User: What surface does this minibinder cover on its target, the DNA primase/polymerase bifunctional N-terminal domain-containing protein from Nocardia nova?

Target: MFERCHTAHEVAHVYRSLGFEVSCVFDRASLIAGLRVGAVCMPPDIGAAVRNLMNCVRPVHAPVFSSTYRSSKREWIFLVGPPWSPAVETHERQLAQAGVRLLVSGQRLWLPMSDNPIGWFWLEEPRGETLPSRTNVLEAARHVLRRRARVR

Starting binder: LPGLTPEQIAENRRRGRAIVAADGGDLTREEKQEALSLFFWKMLDKGRPLTDDEMRALLEEARPHFERVRAQ

Co-folded model of the target and the binder:
């Protein structure tokens, strides 16, 4: 993804060529979470199950990166598009207790800067601005958590 | 998928397509796909295929969100 990049501005240019509104601040690419583009963070084991369940609904390209930036624990971060139902928001407390959270609108999301699989790296690279709805990602997470509770 | 047969899932999808075709003619291709996804998730909640009335209600609930996204 970044083979020919030598500067943060070149990395930001790659993201912009994919249609993302990114800024280069503190020598790092980032975007501001909002209605058009957001992020859902979750533990890796939940993230893997979410990807599998979403593919049962319909095949969808879901950009996902792995990060340890703000935690000693690794998280998977899904890039997400707009919601199609407000009902997802009524489950935020239950999701948050399992480590599944939607990034608050207006928060800055720092993006992977290299292809090196240390710290920050894409598990599923973005191919363009087309993203799964946050409703689908959060619904998949809710059902993954319900399934795990029943199997116990 | 717990409590649902492949036949029940196919039934829900087939009926969902019919509802979207009848009542969703103003929707984009993407919006139609999202409506079908919402029908799927609700089917999982209920453990059975949705009724036509349930699908219509979900579609009408989703319209303002589709419109808000288009305005941006």
């Amino acid at each position: 993804m970044f083979e020919r990049c030598h500067t943060a501005h070149e990395v930001a240019h790659v993201y912009r060529s994919l249609g993302f509104e990114v800024s280069c601040v503190f020598d790092r690419a980032s975007l501001i979470a909002g209605l058009r583009v957001g992020a859902v963070c979750m533990p890796p084991d939940i993230g893997a199950a979410v990807r599998n369940l979403m593919n049962c609904v319909r095949p969808v390209h879901a950009p996902v990166f792995s990060s340890t930036y703000r935690s000693s624990k690794r998280e998977w971060i899904f890039l997400v598009g707009p919601p199609w139902s407000p009902a997802v928001e009524t489950h935020e407390r239950q999701l948050a207790q399992a480590g599944v959270r939607l990034l608050v609108s207006g928060q800055r999301l720092w993006l992977p800067m290299s292809d090196n699989p240390i710290g920050w790296f894409w598990l599923e690279e973005p191919r363009g601005e087309t993203l799964p709805s946050r409703t689908n990602v959060l619904e998949a997470a809710r059902h993954v958590l319900r399934r795990r509770a029943r199997v116990r | 998928l717990p409590g649902l047969t492949p036949e029940q899932i196919a039934e829900n999808r087939r009926r969902g397509r019919a509802i979207v075709a009848a009542d969703g003619g103003d929707l984009t291709r993407e919006e139609k796909q999202e409506a079908l996804s919402l029908f799927f998730w609700k089917m999982l909640d209920k453990g059975r295929p949705l009724t036509d009335d349930e699908m219509r209600a979900l579609l009408e609930e989703a319209r303002p969100h589709f419109e808000r996204v288009r305005a941006q």

Model: It covers a helical patch including target L53, V57, N136 and H143, and a neighbouring loop around W84. The binder's second helix lies across the patch, and its third meets the loop. Every structure and outcome here is computed rather than measured.

User: With W41R and R68L, would the binder hold the target more firmly?

Model: No, less firmly, by prediction. Binder W41 rests against target L53, V57, N136, E139, A140 and H143 and hydrogen-bonds to N136, while binder R68 has no lasting contact. The candidate cannot be placed reliably. Arginine probably suits that partly nonpolar site poorly, though the edits are not separated.

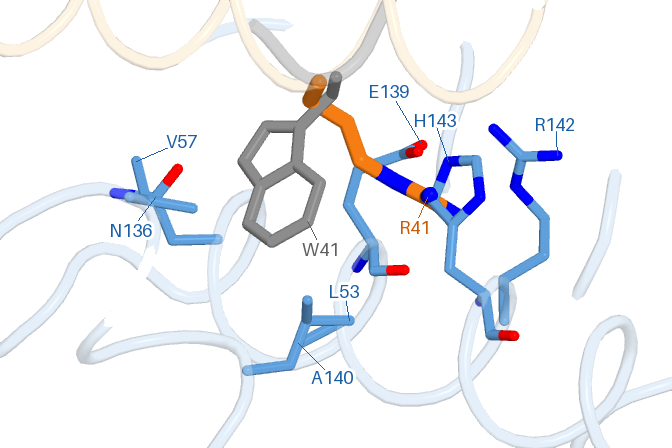
W41R overlaid on the earlier pose, with the old side chain gray, the new one orange, and target L53, V57, N136, E139, A140, R142 and H143 blue. Throughout, dashed lines are the polar contacts of just the one model drawn; only those that persist from model to model count as bonds in the text.

User: Would R13Y with L44F make a stronger or weaker candidate?

Model: Weaker, the prediction suggests, with no dependable pose. Binder R13 hydrogen-bonds to the backbone of target V57, and binder L44 leans on target H143. Rigid rings may fail to reproduce either contact.

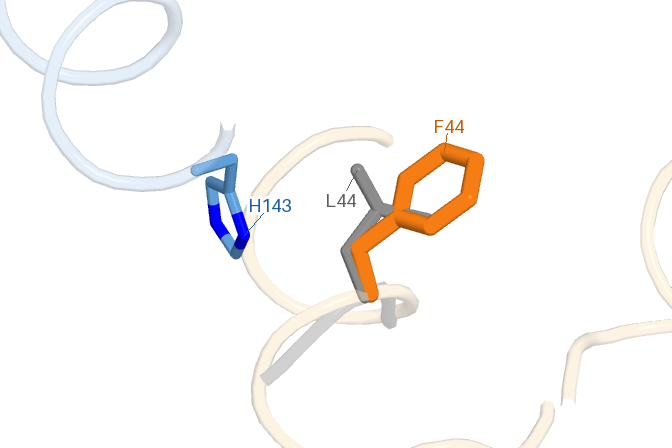
L44F overlaid on the earlier pose, beside target H143.

User: Should E30R be considered a downgrade from the running best?

Model: No, a predicted upgrade, and it becomes the running best. Binder E30 has no lasting contact, whereas arginine hydrogen-bonds to the backbone of target L131. Its long side chain can donate to a carbonyl, which glutamate cannot, and that plausibly explains the gain. Binder D45 also picks up a hydrogen bond to target H143.

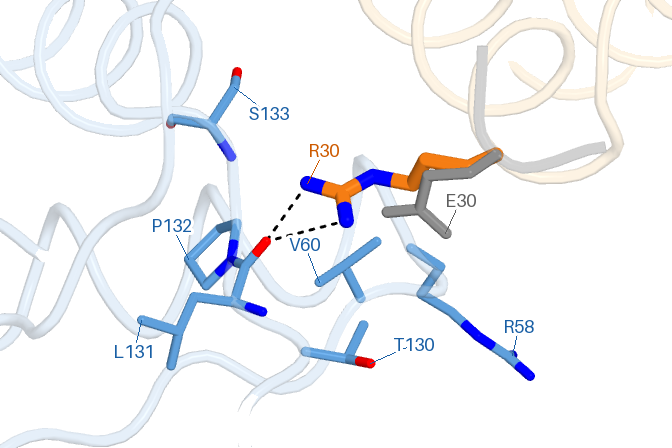
E30R with target R58, V60, T130, L131, P132 and S133.

User: If W41T were adopted, would it be worth keeping?

Model: No, predicted binding declines, and the pose becomes uncertain. This lone edit shows that the binder's tryptophan matters. Threonine is probably too small to span the target surface from L53 and V57 to H143.

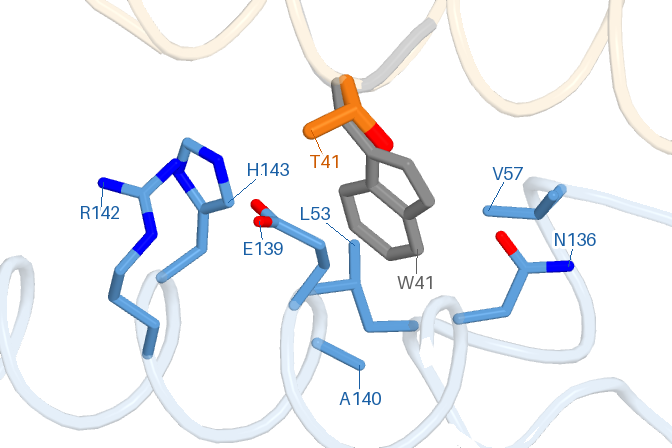
W41T overlaid on the earlier pose, among target L53, V57, N136, A140 and H143.

User: Is the candidate with L1P and R13F a weaker or stronger partner?

Model: Weaker, as modelled, with no trustworthy placement. Binder L1 has no persistent contact to lose, but phenylalanine cannot make R13's hydrogen bond to target V57. That is a possible cause, though the proline may contribute.

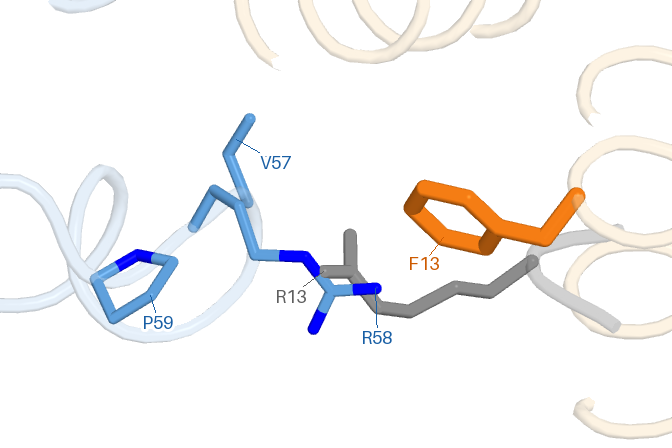
R13F near target V57, R58 and P59.

User: Would L44I and Q72N give a firmer hold?

Model: No, a far looser one is predicted. Binder L44 touches target H143, and binder Q72 touches target L35. Isoleucine branches closer to the backbone and asparagine is shorter, but without a reliable pose, the contacts do not explain so large a loss.

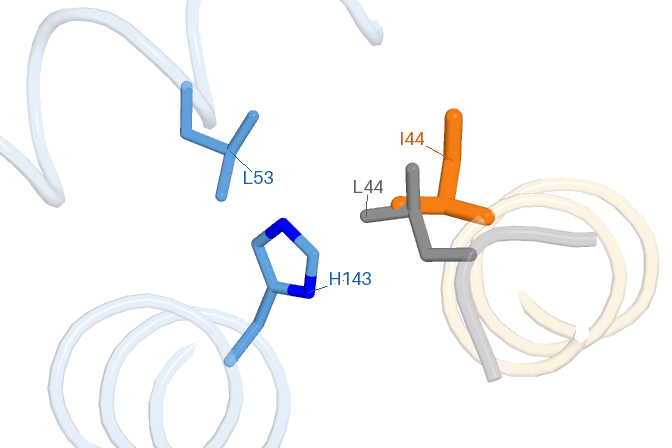
L44I beside target L53 and H143.

User: Would E34K be a stronger or weaker candidate?

Model: Much weaker, the prediction suggests, and its placement is unresolved. Binder E34 lies against target W84 and hydrogen-bonds to S133 and N136. Lysine reverses the charge and cannot accept hydrogen bonds, so it likely breaks this polar attachment.

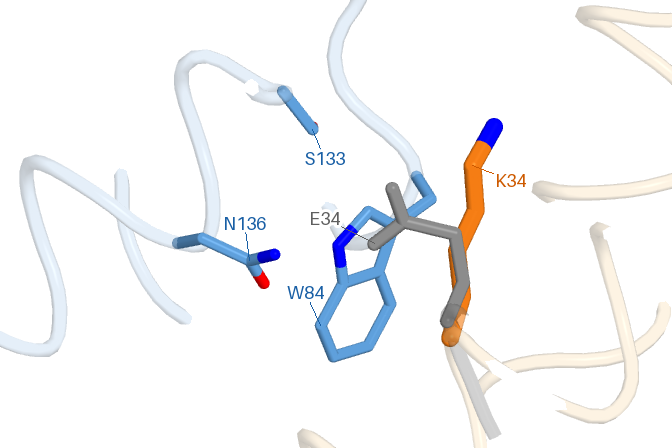
E34K with target W84, S133 and N136.

User: Does R30E with W41I count as a downgrade?

Model: Yes, a predicted downgrade, with no clear pose. One edit undoes the helpful arginine that reaches target L131, and the other removes the binder's broad ring. Isoleucine is hydrophobic, but lacks tryptophan's reach and its hydrogen bond donor for target N136. Both edits may cost something.

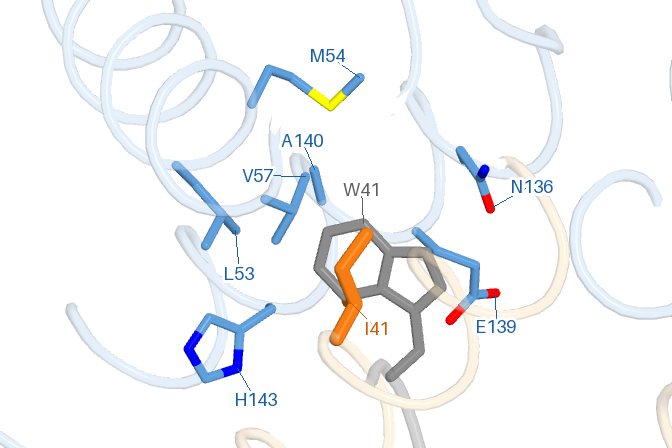
W41I among target L53, M54, V57, N136, E139, A140 and H143.

User: Would L1F be worth keeping?

Model: Not especially; predicted binding barely changes, so binder L1 stays. The phenylalanine reaches target L53, whereas leucine has no steady partner. A contact from a presumably mobile chain end may be worth little.

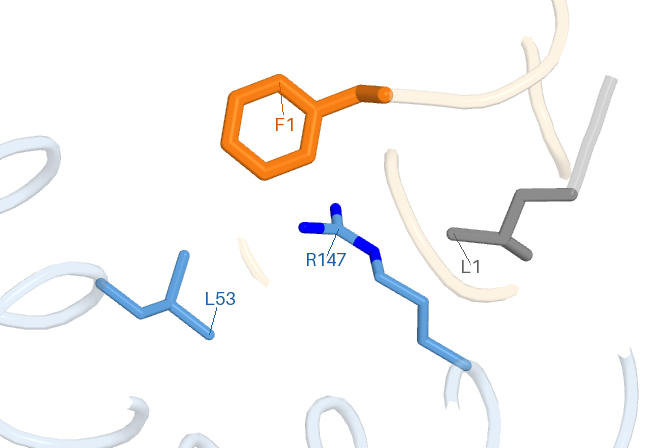
L1F near target L53 and R147, with the old binder overlaid on the new pose.

User: Do E34L and F40E make a weaker or stronger partner?

Model: Far weaker, as computed, and it cannot be positioned with confidence. Leucine cannot keep binder E34's hydrogen bonds to target S133 and N136. Glutamate puts a charge where binder F40 covers target C56 and V57. Each edit seems mismatched to its site, but their shares are unknown.

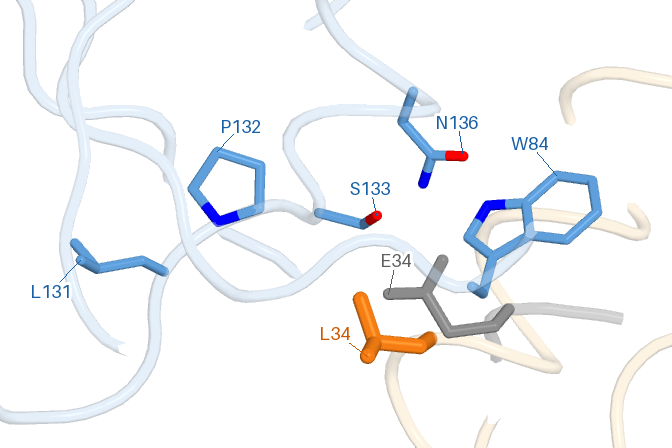
E34L with target W84, L131, P132, S133 and N136.

User: With L1N and S37V, would the binder hold on more firmly?

Model: No, less firmly, in the prediction. Binder L1 has no regular partner, and S37 only grazes target V57 and N136. No reliable pose emerges, and these sparse contacts leave the decline unexplained.

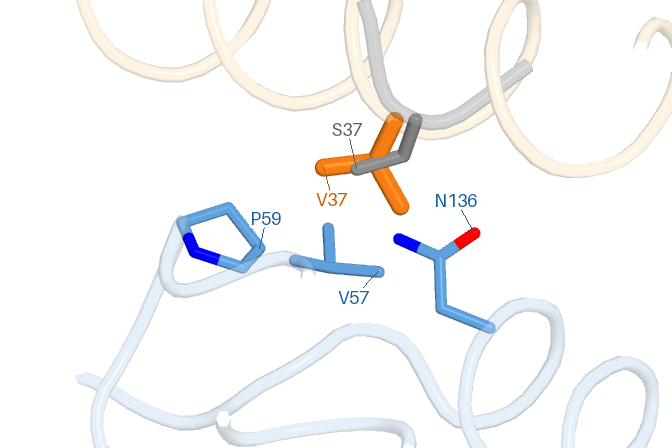
S37V near target V57, P59 and N136.

User: Would R30F be a stronger or weaker candidate?

Model: Weaker, it seems from the prediction. Binder R30's hydrogen bond to the backbone of target L131 gives way to a ring resting on target T130. Binder Q33 gains contact with target V60, while binder W41 stops packing against target N136. This stretch of target loop appears to reward a hydrogen bond donor more than nonpolar bulk.

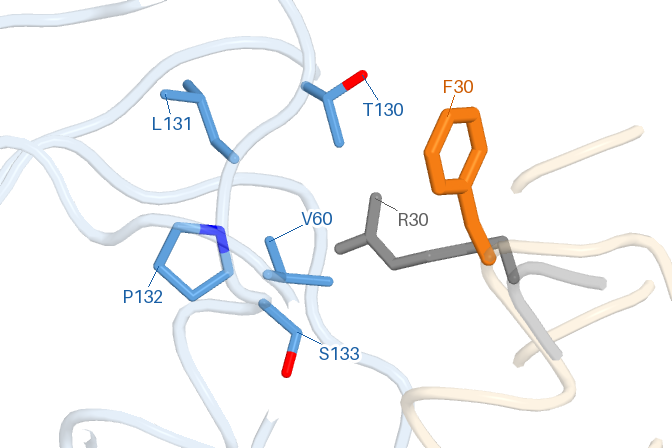
R30F with target V60, T130, L131, P132 and S133.

User: Should Q33E with S37V be considered a downgrade from the running best?

Model: No, a predicted upgrade, and both edits join the running best. Binder Q33 only brushes target V60, while E33 settles against target P59. Binder V37 turns serine's glancing touch into packing against target V57 and N136, plausibly through its added nonpolar bulk. Elsewhere, binder H65 gains hydrogen bonds to the backbone of target P83, W84 and S85, and binder E34 loses its bond to target S133. Since S37V also appears in a losing pair, any benefit from valine may depend on the accompanying edit, and neither can take sole credit.

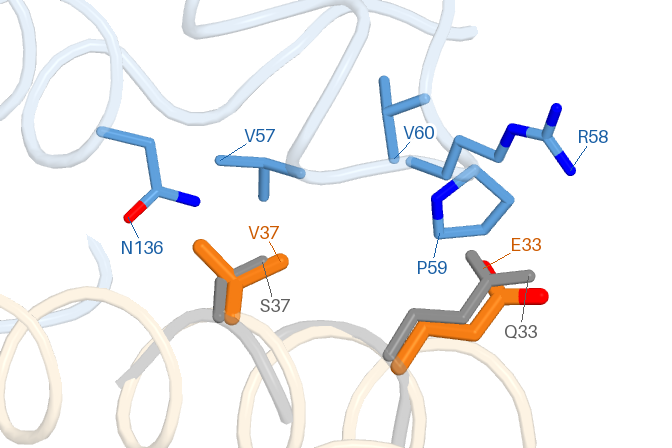
S37V and Q33E with target V57, R58, P59, V60 and N136.

User: If L38F and H65Y were adopted, would they be worth keeping?

Model: No, predicted binding declines. Binder L38 has no lasting partner, and F38 reaches target T135. Binder Y65 lies along the target loop from P83 to P86, but lacks histidine's hydrogen bonds to its backbone. The binder also moves: its R30 trades target W84 for T130, its E34 gains target P132 and the backbone of S133, and its P2 leaves target R147. The lost hydrogen bonds or the displacement may outweigh the new packing, and either edit could be responsible.

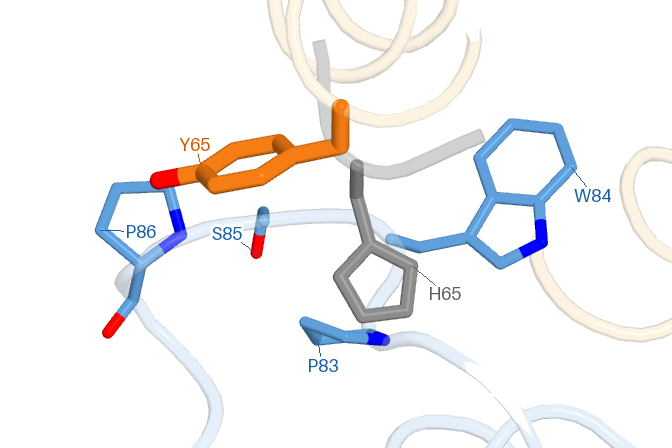
H65Y beside target P83, W84, S85 and P86, with the old binder overlaid on the new pose.

User: Is the candidate with R29E and K42R a weaker or stronger partner?

Model: Far weaker, as modelled. Neither binder R29 nor K42 consistently touches the target in the running best, and the candidate has no dependable placement, so the contacts do not explain the drop.

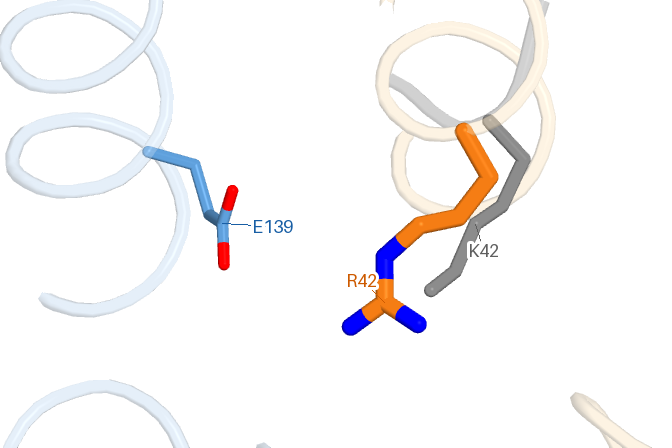
K42R near target E139.

User: With K42R alone, would the binder hold the target more firmly?

Model: No, less firmly, by prediction. Unlike the lysine, binder R42 forms a salt bridge with target E139, but it also comes close to the positive target R142. The binder repositions, so that its E34 and V37 meet target R58 and its V69 meets target P82, while its P2, R30 and E33 lose target R147, W84 and P59, respectively. In this setting, the rearrangement may cost more than the salt bridge returns.

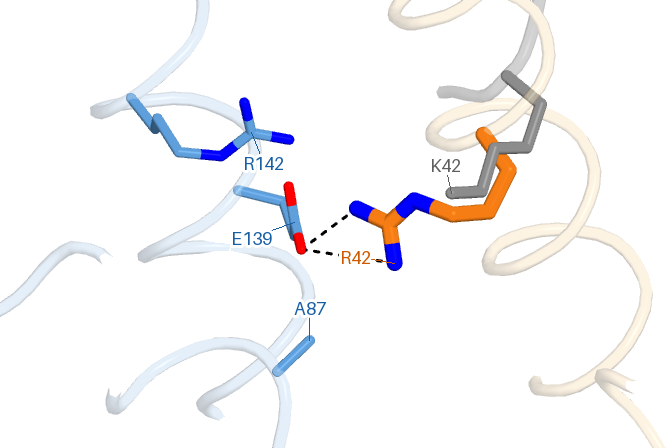
K42R with target A87, E139 and R142.

User: Would R30N with L44F be a stronger or weaker candidate?

Model: Much weaker, the prediction suggests, with an uncertain pose. Binder R30 lies against target W84 and bonds to the backbone of L131, and asparagine is probably too short to do both. Phenylalanine again replaces the leucine beside target H143 and may crowd it, although L44F never appears alone.

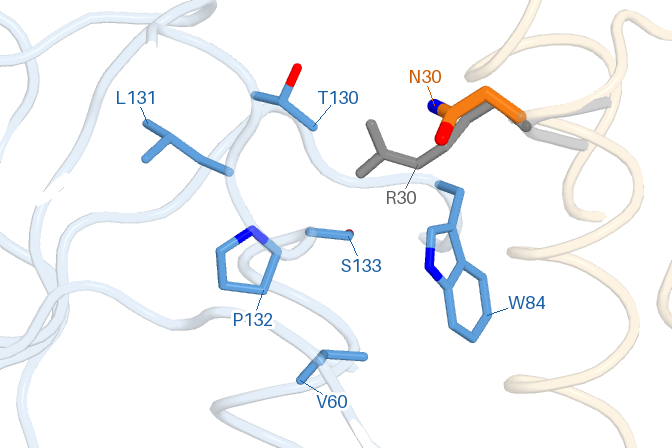
R30N with target V60, W84, T130, L131, P132 and S133.

User: Does E33D with F40W count as a downgrade?

Model: Yes, a large predicted downgrade. Binder E33 rests on target P59, and binder F40 on target C56 and V57. Aspartate is shorter and less favorable in a helix, while tryptophan may be too bulky for phenylalanine's place. With no clear pose, both explanations remain tentative.

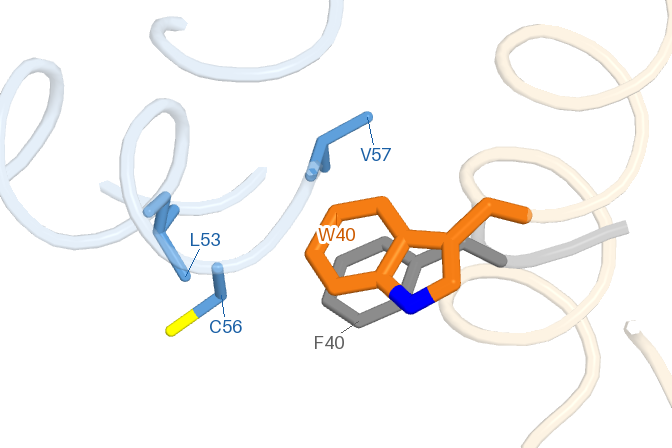
F40W beside target L53, C56 and V57.

User: If E33M and K42R were adopted, would they be worth keeping?

Model: Yes, predicted binding improves, and this becomes the running best. Binder E33 touches only target P59, whereas M33 covers both P59 and V60, a nonpolar pair that should suit its flexible, uncharged side chain. Binder R42 again forms a salt bridge with target E139, close to R142. Because K42R alone loses on the same background, methionine appears to make the difference. Whether the arginine helps alongside it is unknown.

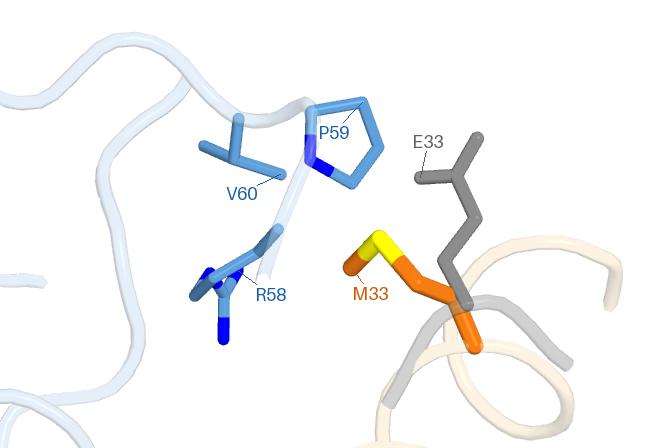
E33M with target R58, P59 and V60.

User: Which design is best overall?

Model: That last candidate, which carries E30R, Q33M, S37V and K42R relative to the start. It is predicted to bind far better than the starting binder, and its interface is modelled with confidence.

Final binder: LPGLTPEQIAENRRRGRAIVAADGGDLTRREKMEALVLFFWRMLDKGRPLTDDEMRALLEEARPHFERVRAQ

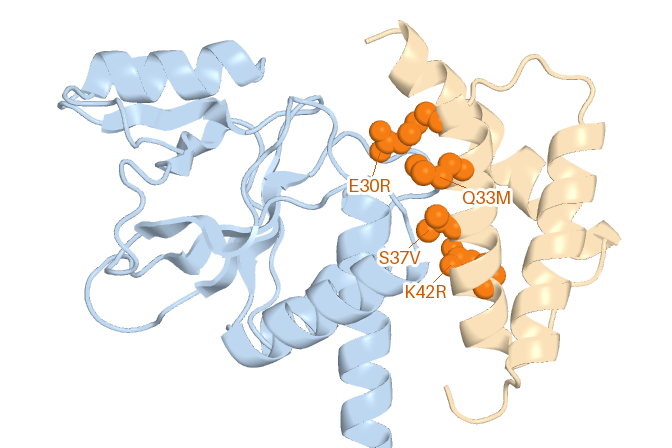
The whole final complex, with the target pale blue, the binder pale orange, and the side chains that differ from the start as orange spheres.

User: What does this target want from a binder?

Model: The predictions favor a helix with a nonpolar face, centred on a tryptophan at binder position 41 that spans target L53, V57, A140 and H143 and bonds to N136. Around it, they favor binder M33 over target P59 and V60, binder V37 and F40 against target V57, and binder L44 against target H143, though the evidence for these comes from paired edits.

Polar groups frame that face. The favored design has a long donor at binder 30 for the backbone of target L131, a glutamate at 34 for target N136, and a histidine at 65 for the backbone of target S85. Binder D45 pairs with target R142 and R146, but no edit probes it.

The predictions argue against shrinking binder W41, reversing the charge at 34, or putting phenylalanine at 30. Candidates that replace binder R13, F40, L44 or H65 also lose, always alongside another edit. A new contact alone is no guarantee, since neither L1F nor K42R improves predicted binding by itself.